Scientist: The target is an HPt domain-containing protein from Thiothrix lacustris: MSNKMFAAMGAVAMQIGEKETIELFQFALPIVIERQHALEQHLRAKEWAEFKQFAHKSIGSVRIYGSERLEVLLRQAHDIDNDGVDLLAYQQELSKEFEAVIDGIREWLAAH

The starting antibody Fv, numbered sequentially along each chain, is: VH: QVQLKQSDAELVKPGASVKISCKASGYILTNSSLHWVKQKPEQGLDWIGYIYFYDGKTKYNEKFKDKVTLTADKSSSTASMHLNSLTSEDSAVYFCKRWDETFFYWGQGTTLTVSS VL: DILMTQSHKFMSTSVGDRVSITCKASQDIIPLLAWYQQKPGRSPKVLIYSASERDTGVPDRFTGSGSGTDFTLTISNVQSEDLTDYFCQQLLVPHFTFGVGTKLELK

The predicted pose of the binder on its target:
Amino acid sequence: MSNKMFAAMGAVAMQIGEKETIELFQFALPIVIERQHALEQHLRAKEWAEFKQFAHKSIGSVRIYGSERLEVLLRQAHDIDNDGVDLLAYQQELSKEFEAVIDGIREWLAAH
Amino acid sequence: QVQLKQSDAELVKPGASVKISCKASGYILTNSSLHWVKQKPEQGLDWIGYIYFYDGKTKYNEKFKDKVTLTADKSSSTASMHLNSLTSEDSAVYFCKRWDETFFYWGQGTTLTVSS
Amino acid sequence: DILMTQSHKFMSTSVGDRVSITCKASQDIIPLLAWYQQKPGRSPKVLIYSASERDTGVPDRFTGSGSGTDFTLTISNVQSEDLTDYFCQQLLVPHFTFGVGTKLELK
Repeated sequence: MSNKMFAAMGAVAMQIGEKETIELFQFALPIVIERQHALEQHLRAKEWAEFKQFAHKSIGSVRIYGSERLEVLLRQAHDIDNDGVDLLAYQQELSKEFEAVIDGIREWLAAH
Repeated sequence: QVQLKQSDAELVKPGASVKISCKASGYILTNSSLHWVKQKPEQGLDWIGYIYFYDGKTKYNEKFKDKVTLTADKSSSTASMHLNSLTSEDSAVYFCKRWDETFFYWGQGTTLTVSS
Repeated sequence: DILMTQSHKFMSTSVGDRVSITCKASQDIIPLLAWYQQKPGRSPKVLIYSASERDTGVPDRFTGSGSGTDFTLTISNVQSEDLTDYFCQQLLVPHFTFGVGTKLELK
């Protein structure tokens, strides 16, 4: 878990309370997993309109977990179908950053 | 394109039980929660509970835990809400909705009328 | 439970006006709030999620603002089709409670 994600999750707990944060993250974890799978499916199938829509709608939730890199990747979805985009590198980085967020939520929940 | 199609309106007698179904199409439900909401005529919305297709786990609003049982069938992409011991207070429109932090797909609603 | 309070059950306005509908949470919900529009006989339609993010296809005249406990849905240049019901919902924790709604009607 990155220092920024650790700080962001701690800030949520300070703002709304530890119990409420545990409940939020427990509820959110399967949703984040579903979102990763849906985005990866649309990307593999080159369903650009669906990919762009799902990516845009996911930006707000990743801010809560403090993943700046994932937010950048989700904003880059706007240009996913442009010439010169390295789709393999993008897909690999997108998967890596989603997994980092998921693991970060799991680690936070395990510590609390 | 995700669609949530609910079963038809029901007219039932007090004391009976009913099953309201919600079939999803255009998306896999295995990693999502399906929520249920009650709306009495000209009133607000009450959250009933959810079920995860991923592991079958449920969460109920305490108000409804003795009234409602939620189930899901992955093979048919169908979630169901079972209401028991019906009374006139159960007469309402019941909505299923797929929900995560940013996506709100609603079924068309199922009207339940419990007539004496 | 987190209580969601919409202080006005009814609000009167005119076509072309600017109106603001308020929603107050009993505790901090971050910006985890949605606004819905519901027309008679229809299912709710999300207008705004995460307090300020407009859903796809929602006209620019709908604006959400606020964070923490105080949230506002603003409708600029009200249209006749906007004269209907509006609900807020907190999305932080179960029971994901709704406001009782505000009916926007013609002055």

Colleague: Every structure here, and every gain, loss or unchanged result, is computed rather than measured.

Scientist: What does light-chain L92Y, in CDR-L3, do in the first round?

Colleague: The variant is expected to be a far weaker binder. Light-chain Leu92 sits against target Ile16 and Leu24, whereas with tyrosine the antibody cannot be placed reliably. The larger ring may not fit that hydrophobic patch. The starting design remains the baseline.

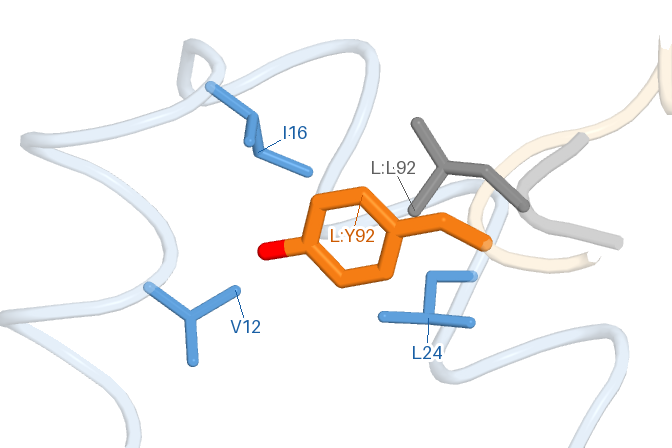
Light-chain L92Y near target Val12, Ile16 and Leu24, with the old side chain gray, the new one orange and target residues blue. Only one of the repeated predictions is pictured each time, with dashes for its possible hydrogen bonds; some don't hold up in repeat predictions, and the text doesn't count them.

Scientist: What about heavy-chain N31L in CDR-H1 together with E101F in CDR-H3?

Colleague: A predicted gain, and both enter the baseline. Heavy-chain Asn31 rests on target Glu34; leucine meets target Ile33 and hydrogen-bonds to Glu34 through its backbone. Heavy-chain Glu101 has a salt bridge to target Arg35 and hydrogen bonds to Ser61 and Tyr65; phenylalanine instead lies against target Leu24, Phe27, Ala28 and Ile31. Covering that nonpolar surface plausibly outweighs the lost polar contacts, though neither substitution can take the credit alone.

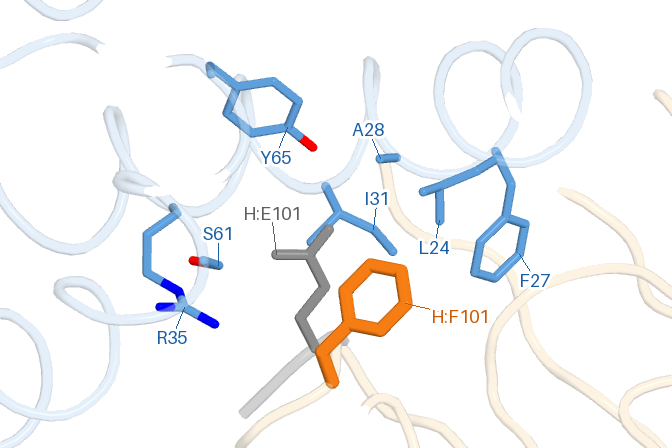
Heavy-chain E101F with target Leu24, Phe27, Ala28, Ile31, Arg35, Ser61 and Tyr65.

Scientist: Next come heavy-chain Y52F, in CDR-H2, and F101R. How do they fare?

Colleague: The modelled interaction gets weaker, so neither stays. Heavy-chain Phe52 keeps tyrosine's contact with target Pro30 and adds Phe27, but heavy-chain Arg101 retains only Phe27 from the hydrophobic patch. A charge probably suits that surface poorly, although the two effects aren't separated.

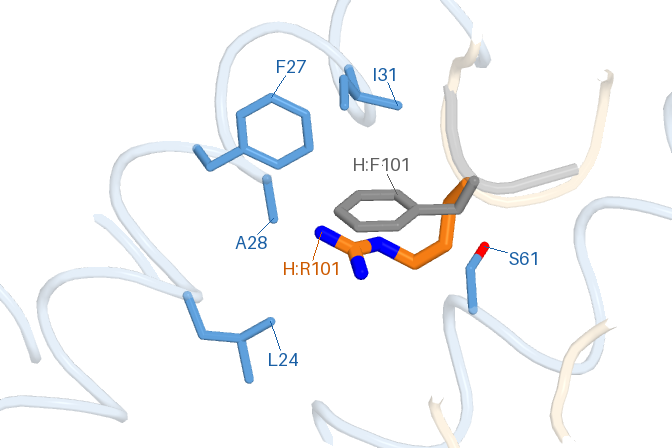
Heavy-chain F101R with target Leu24, Phe27, Ala28, Ile31 and Ser61.

Scientist: And heavy-chain L29I, in CDR-H1?

Colleague: It is predicted to bind more weakly and is dropped. Leucine has no consistent contact with the target, and isoleucine only grazes target Glu34, so the contacts don't explain the loss.

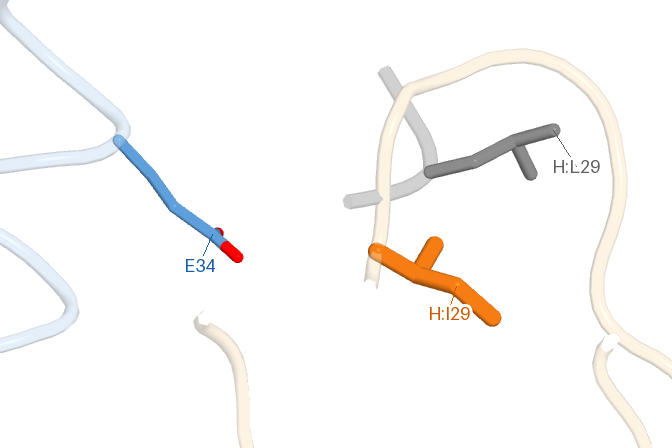
Heavy-chain L29I beside target Glu34.

Scientist: What happens with heavy-chain W99Q, in CDR-H3?

Colleague: This one is expected to be a stronger binder and becomes the baseline. Tryptophan leans on target Phe27, which glutamine hardly reaches, and heavy-chain Asp100 loses a backbone hydrogen bond to target Arg35. Those losses don't account for a gain; perhaps a smaller, polar side chain sits more comfortably in the loop.

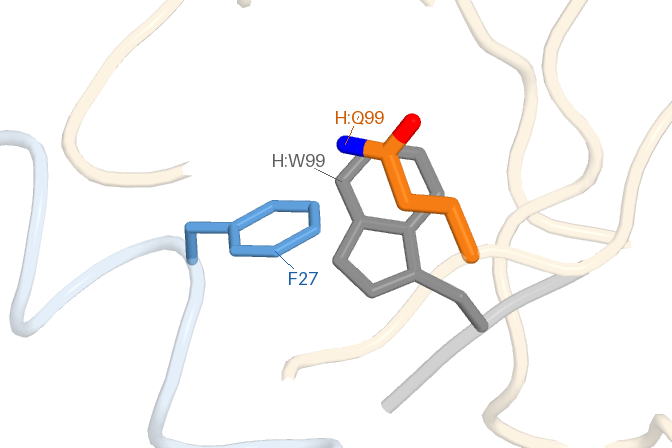
Heavy-chain W99Q beside target Phe27.

Scientist: How about light-chain D28S in CDR-L1 with P94H in CDR-L3?

Colleague: The pair brings a predicted loss and is set aside. Light-chain Asp28 hydrogen-bonds to target Gln15 and lies against Gln15 and Ile16; serine merely brushes them. Light-chain Ile30 also shifts from Ile16 to Gln15. Histidine hydrogen-bonds to target Glu23, which proline scarcely meets, but that apparently doesn't make up for the disturbed CDR-L1 contacts.

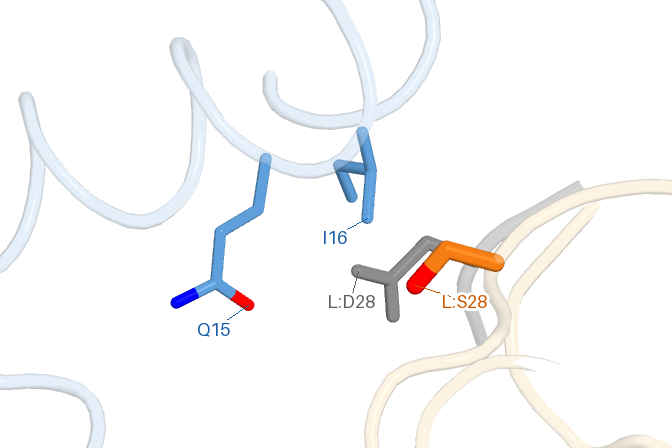
Light-chain D28S with target Gln15 and Ile16.

Scientist: What does the framework substitution light-chain Y49A do?

Colleague: The modelled interaction gets much weaker, so tyrosine stays. Its ring lies against target Lys57, while alanine makes no lasting contact. Heavy-chain Thr102 also loses hydrogen bonds to target Arg35 and Lys57, and heavy-chain Phe101 trades target Ile31 for Ser61. That suggests the tyrosine also helps position CDR-H3.

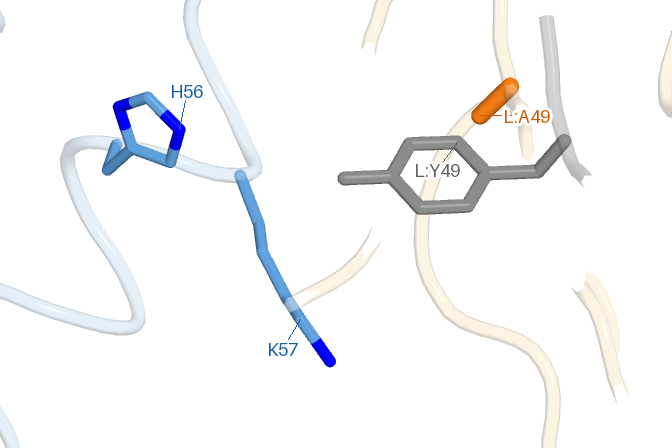
Light-chain Y49A with target His56 and Lys57.

Scientist: And heavy-chain Q99L?

Colleague: A predicted loss, so glutamine remains. Leucine restores packing against target Phe27, but heavy-chain Asp100 loses contact with target Ile31. Both tryptophan and leucine engage Phe27 more than glutamine does and both fare worse, so hydrophobic contact from this position seems to go unrewarded.

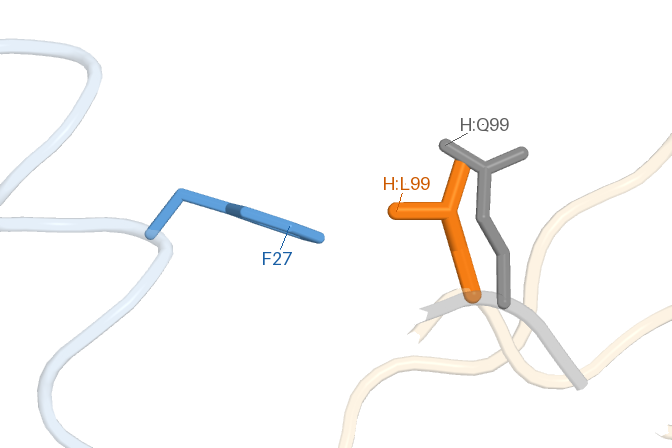
Heavy-chain Q99L beside target Phe27.

Scientist: What comes of light-chain Q27W, in CDR-L1?

Colleague: It is expected to be a weaker binder and isn't kept. Tryptophan preserves glutamine's hydrogen bond to the backbone of target Ile16 and adds packing against Glu20. The contacts offer no clear reason for the decline.

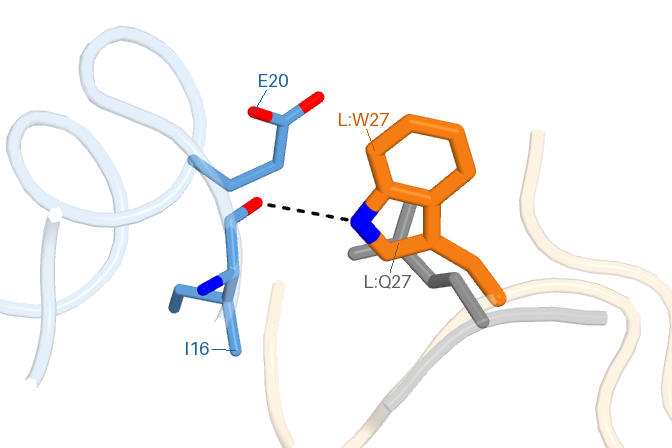
Light-chain Q27W with target Ile16 and Glu20.

Scientist: And light-chain Q27M combined with E53H in CDR-L2?

Colleague: That design is predicted to bind more weakly, leaving the baseline unchanged. Methionine rests against target Ile16 and Glu20 but lacks glutamine's hydrogen bond. Histidine loses glutamate's faint contact with target His56. Either substitution could be responsible, and the missing hydrogen bond wouldn't explain the tryptophan result.

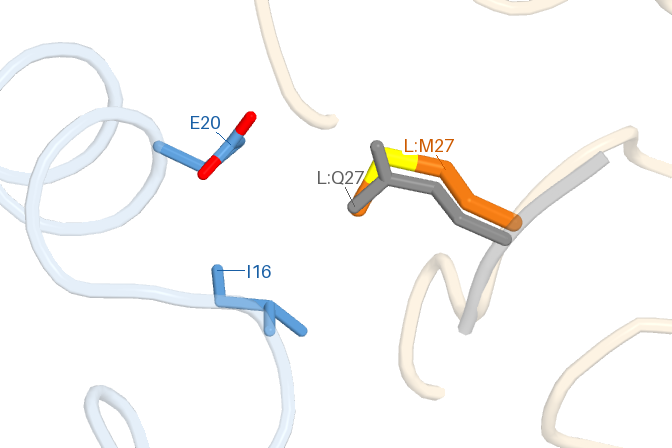
Light-chain Q27M with target Ile16 and Glu20.

Scientist: How does heavy-chain S33P, in CDR-H1, turn out?

Colleague: It gives a large predicted loss and is discarded. Proline presses against target Phe27, which serine only skims, but heavy-chain Phe101 loses target Ile31. Proline restricts the backbone and removes an amide hydrogen, so it may distort the loop and its neighbours.

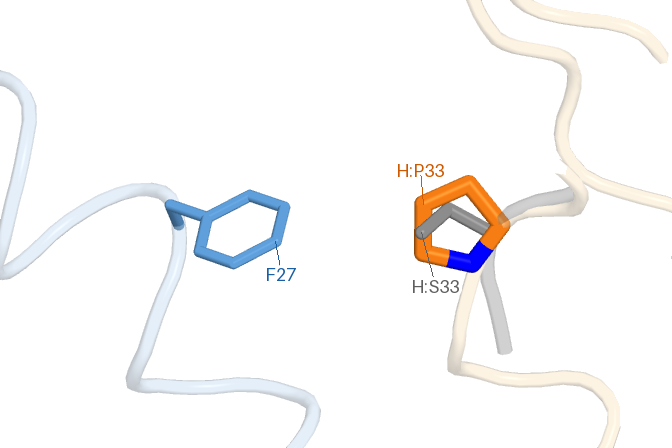
Heavy-chain S33P beside target Phe27.

Scientist: What about light-chain I30L, in CDR-L1?

Colleague: The antibody is predicted to bind more tightly, and leucine joins the baseline. Isoleucine contacts target Ile16, while leucine reaches both Gln15 and Ile16. The side chains are equal in size, so the different branching probably fits this stretch of helix better.

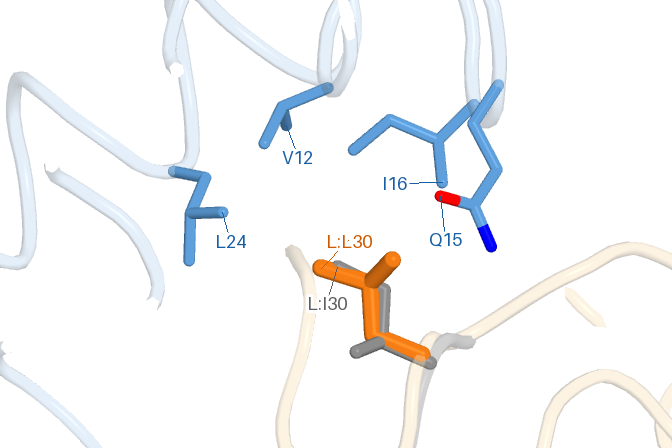
Light-chain I30L with target Val12, Gln15, Ile16 and Leu24.

Scientist: What does heavy-chain S33P do on this baseline?

Colleague: The modelled interaction again gets far weaker, and serine stays. This time even the faint contact with target Phe27 disappears. Heavy-chain Leu31 loses target Ile33, heavy-chain Ser32 loses its hydrogen bond to target Glu34, and heavy-chain His35 comes away from Phe27. Losses on both sides of the proline are consistent with a distorted loop.

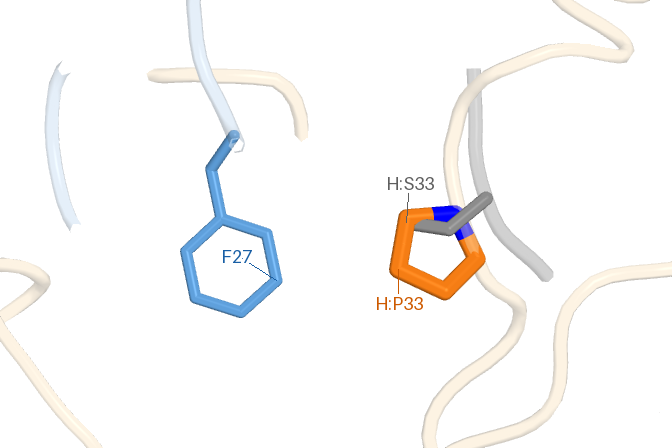
Heavy-chain S33P near target Phe27.

Scientist: Suppose heavy-chain S33P comes with T102S, in CDR-H3?

Colleague: That is a predicted loss, though less severe, and neither is kept. Proline now meets target Phe27, yet the same neighbouring contacts vanish, while heavy-chain Thr30 gains a hydrogen bond to target Glu34. Heavy-chain Ser102 keeps threonine's contacts with target Arg35 and Lys57 and adds a hydrogen bond to the Lys57 backbone. These additions may partly offset the proline.

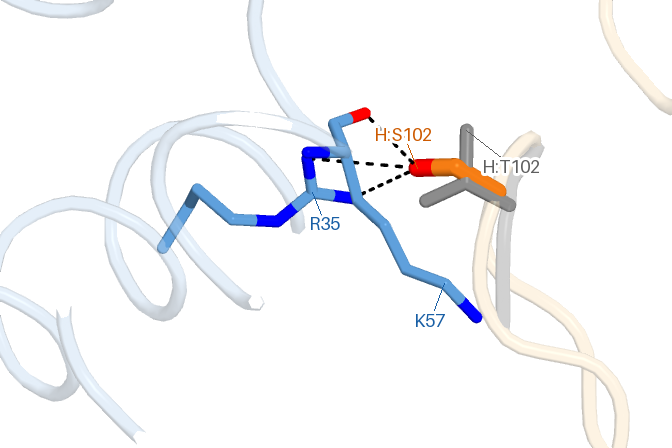
Heavy-chain T102S with target Arg35 and Lys57.

Scientist: And a round pairing heavy-chain Y52I with T102S?

Colleague: Predicted binding is essentially unchanged, so the baseline stands. Isoleucine gives up tyrosine's contact with target Pro30, while serine again adds the hydrogen bond to the backbone of target Lys57. The effects may cancel, or both may be small.

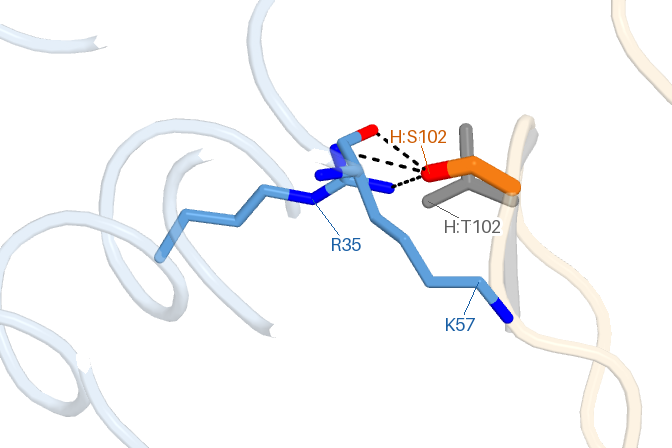
Heavy-chain T102S beside target Arg35 and Lys57.

Scientist: Which design comes out best overall?

Colleague: The one carrying heavy-chain N31L, W99Q and E101F with light-chain I30L. It has a confidently modelled interface and is expected to be a far stronger binder than the start: VH: QVQLKQSDAELVKPGASVKISCKASGYILTLSSLHWVKQKPEQGLDWIGYIYFYDGKTKYNEKFKDKVTLTADKSSSTASMHLNSLTSEDSAVYFCKRQDFTFFYWGQGTTLTVSS VL: DILMTQSHKFMSTSVGDRVSITCKASQDILPLLAWYQQKPGRSPKVLIYSASERDTGVPDRFTGSGSGTDFTLTISNVQSEDLTDYFCQQLLVPHFTFGVGTKLELK

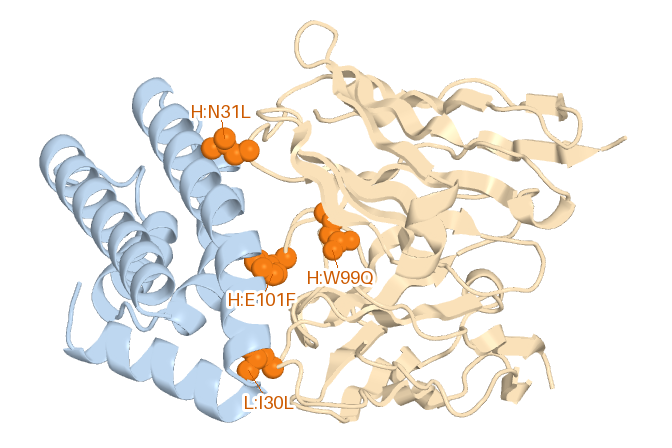
The whole final complex, with the target pale blue, the binder pale orange and side chains that differ from the start as orange spheres.

Scientist: So what does this target want from a binder?

Colleague: The predictions favor hydrophobic cover for its helical face. Heavy-chain Phe101 spans target Leu24, Phe27, Ala28 and Ile31, with heavy-chain His35 and Tyr50 and light-chain Phe96 also gathered around Phe27. Leucines suit the flanks: light-chain 30 and 92 at target Ile16, and heavy-chain 31 at target Ile33.

They also favor keeping polar partners around that patch: heavy-chain Ser32 for target Glu34, heavy-chain Asp100 and a small hydroxyl side chain at 102 for target Arg35, and light-chain Asp28 for target Gln15. Target Lys57 takes the ring of light-chain Tyr49 and the charge of light-chain Asp55. Glutamine is preferred at heavy-chain 99 and light-chain 27, even though hydrophobic alternatives add packing.

The largest predicted losses warn against proline at heavy-chain 33, tyrosine at light-chain 92 and alanine at light-chain 49. Isoleucine at heavy-chain 29 is also disfavored, as, less certainly, is a charged side chain at heavy-chain 101.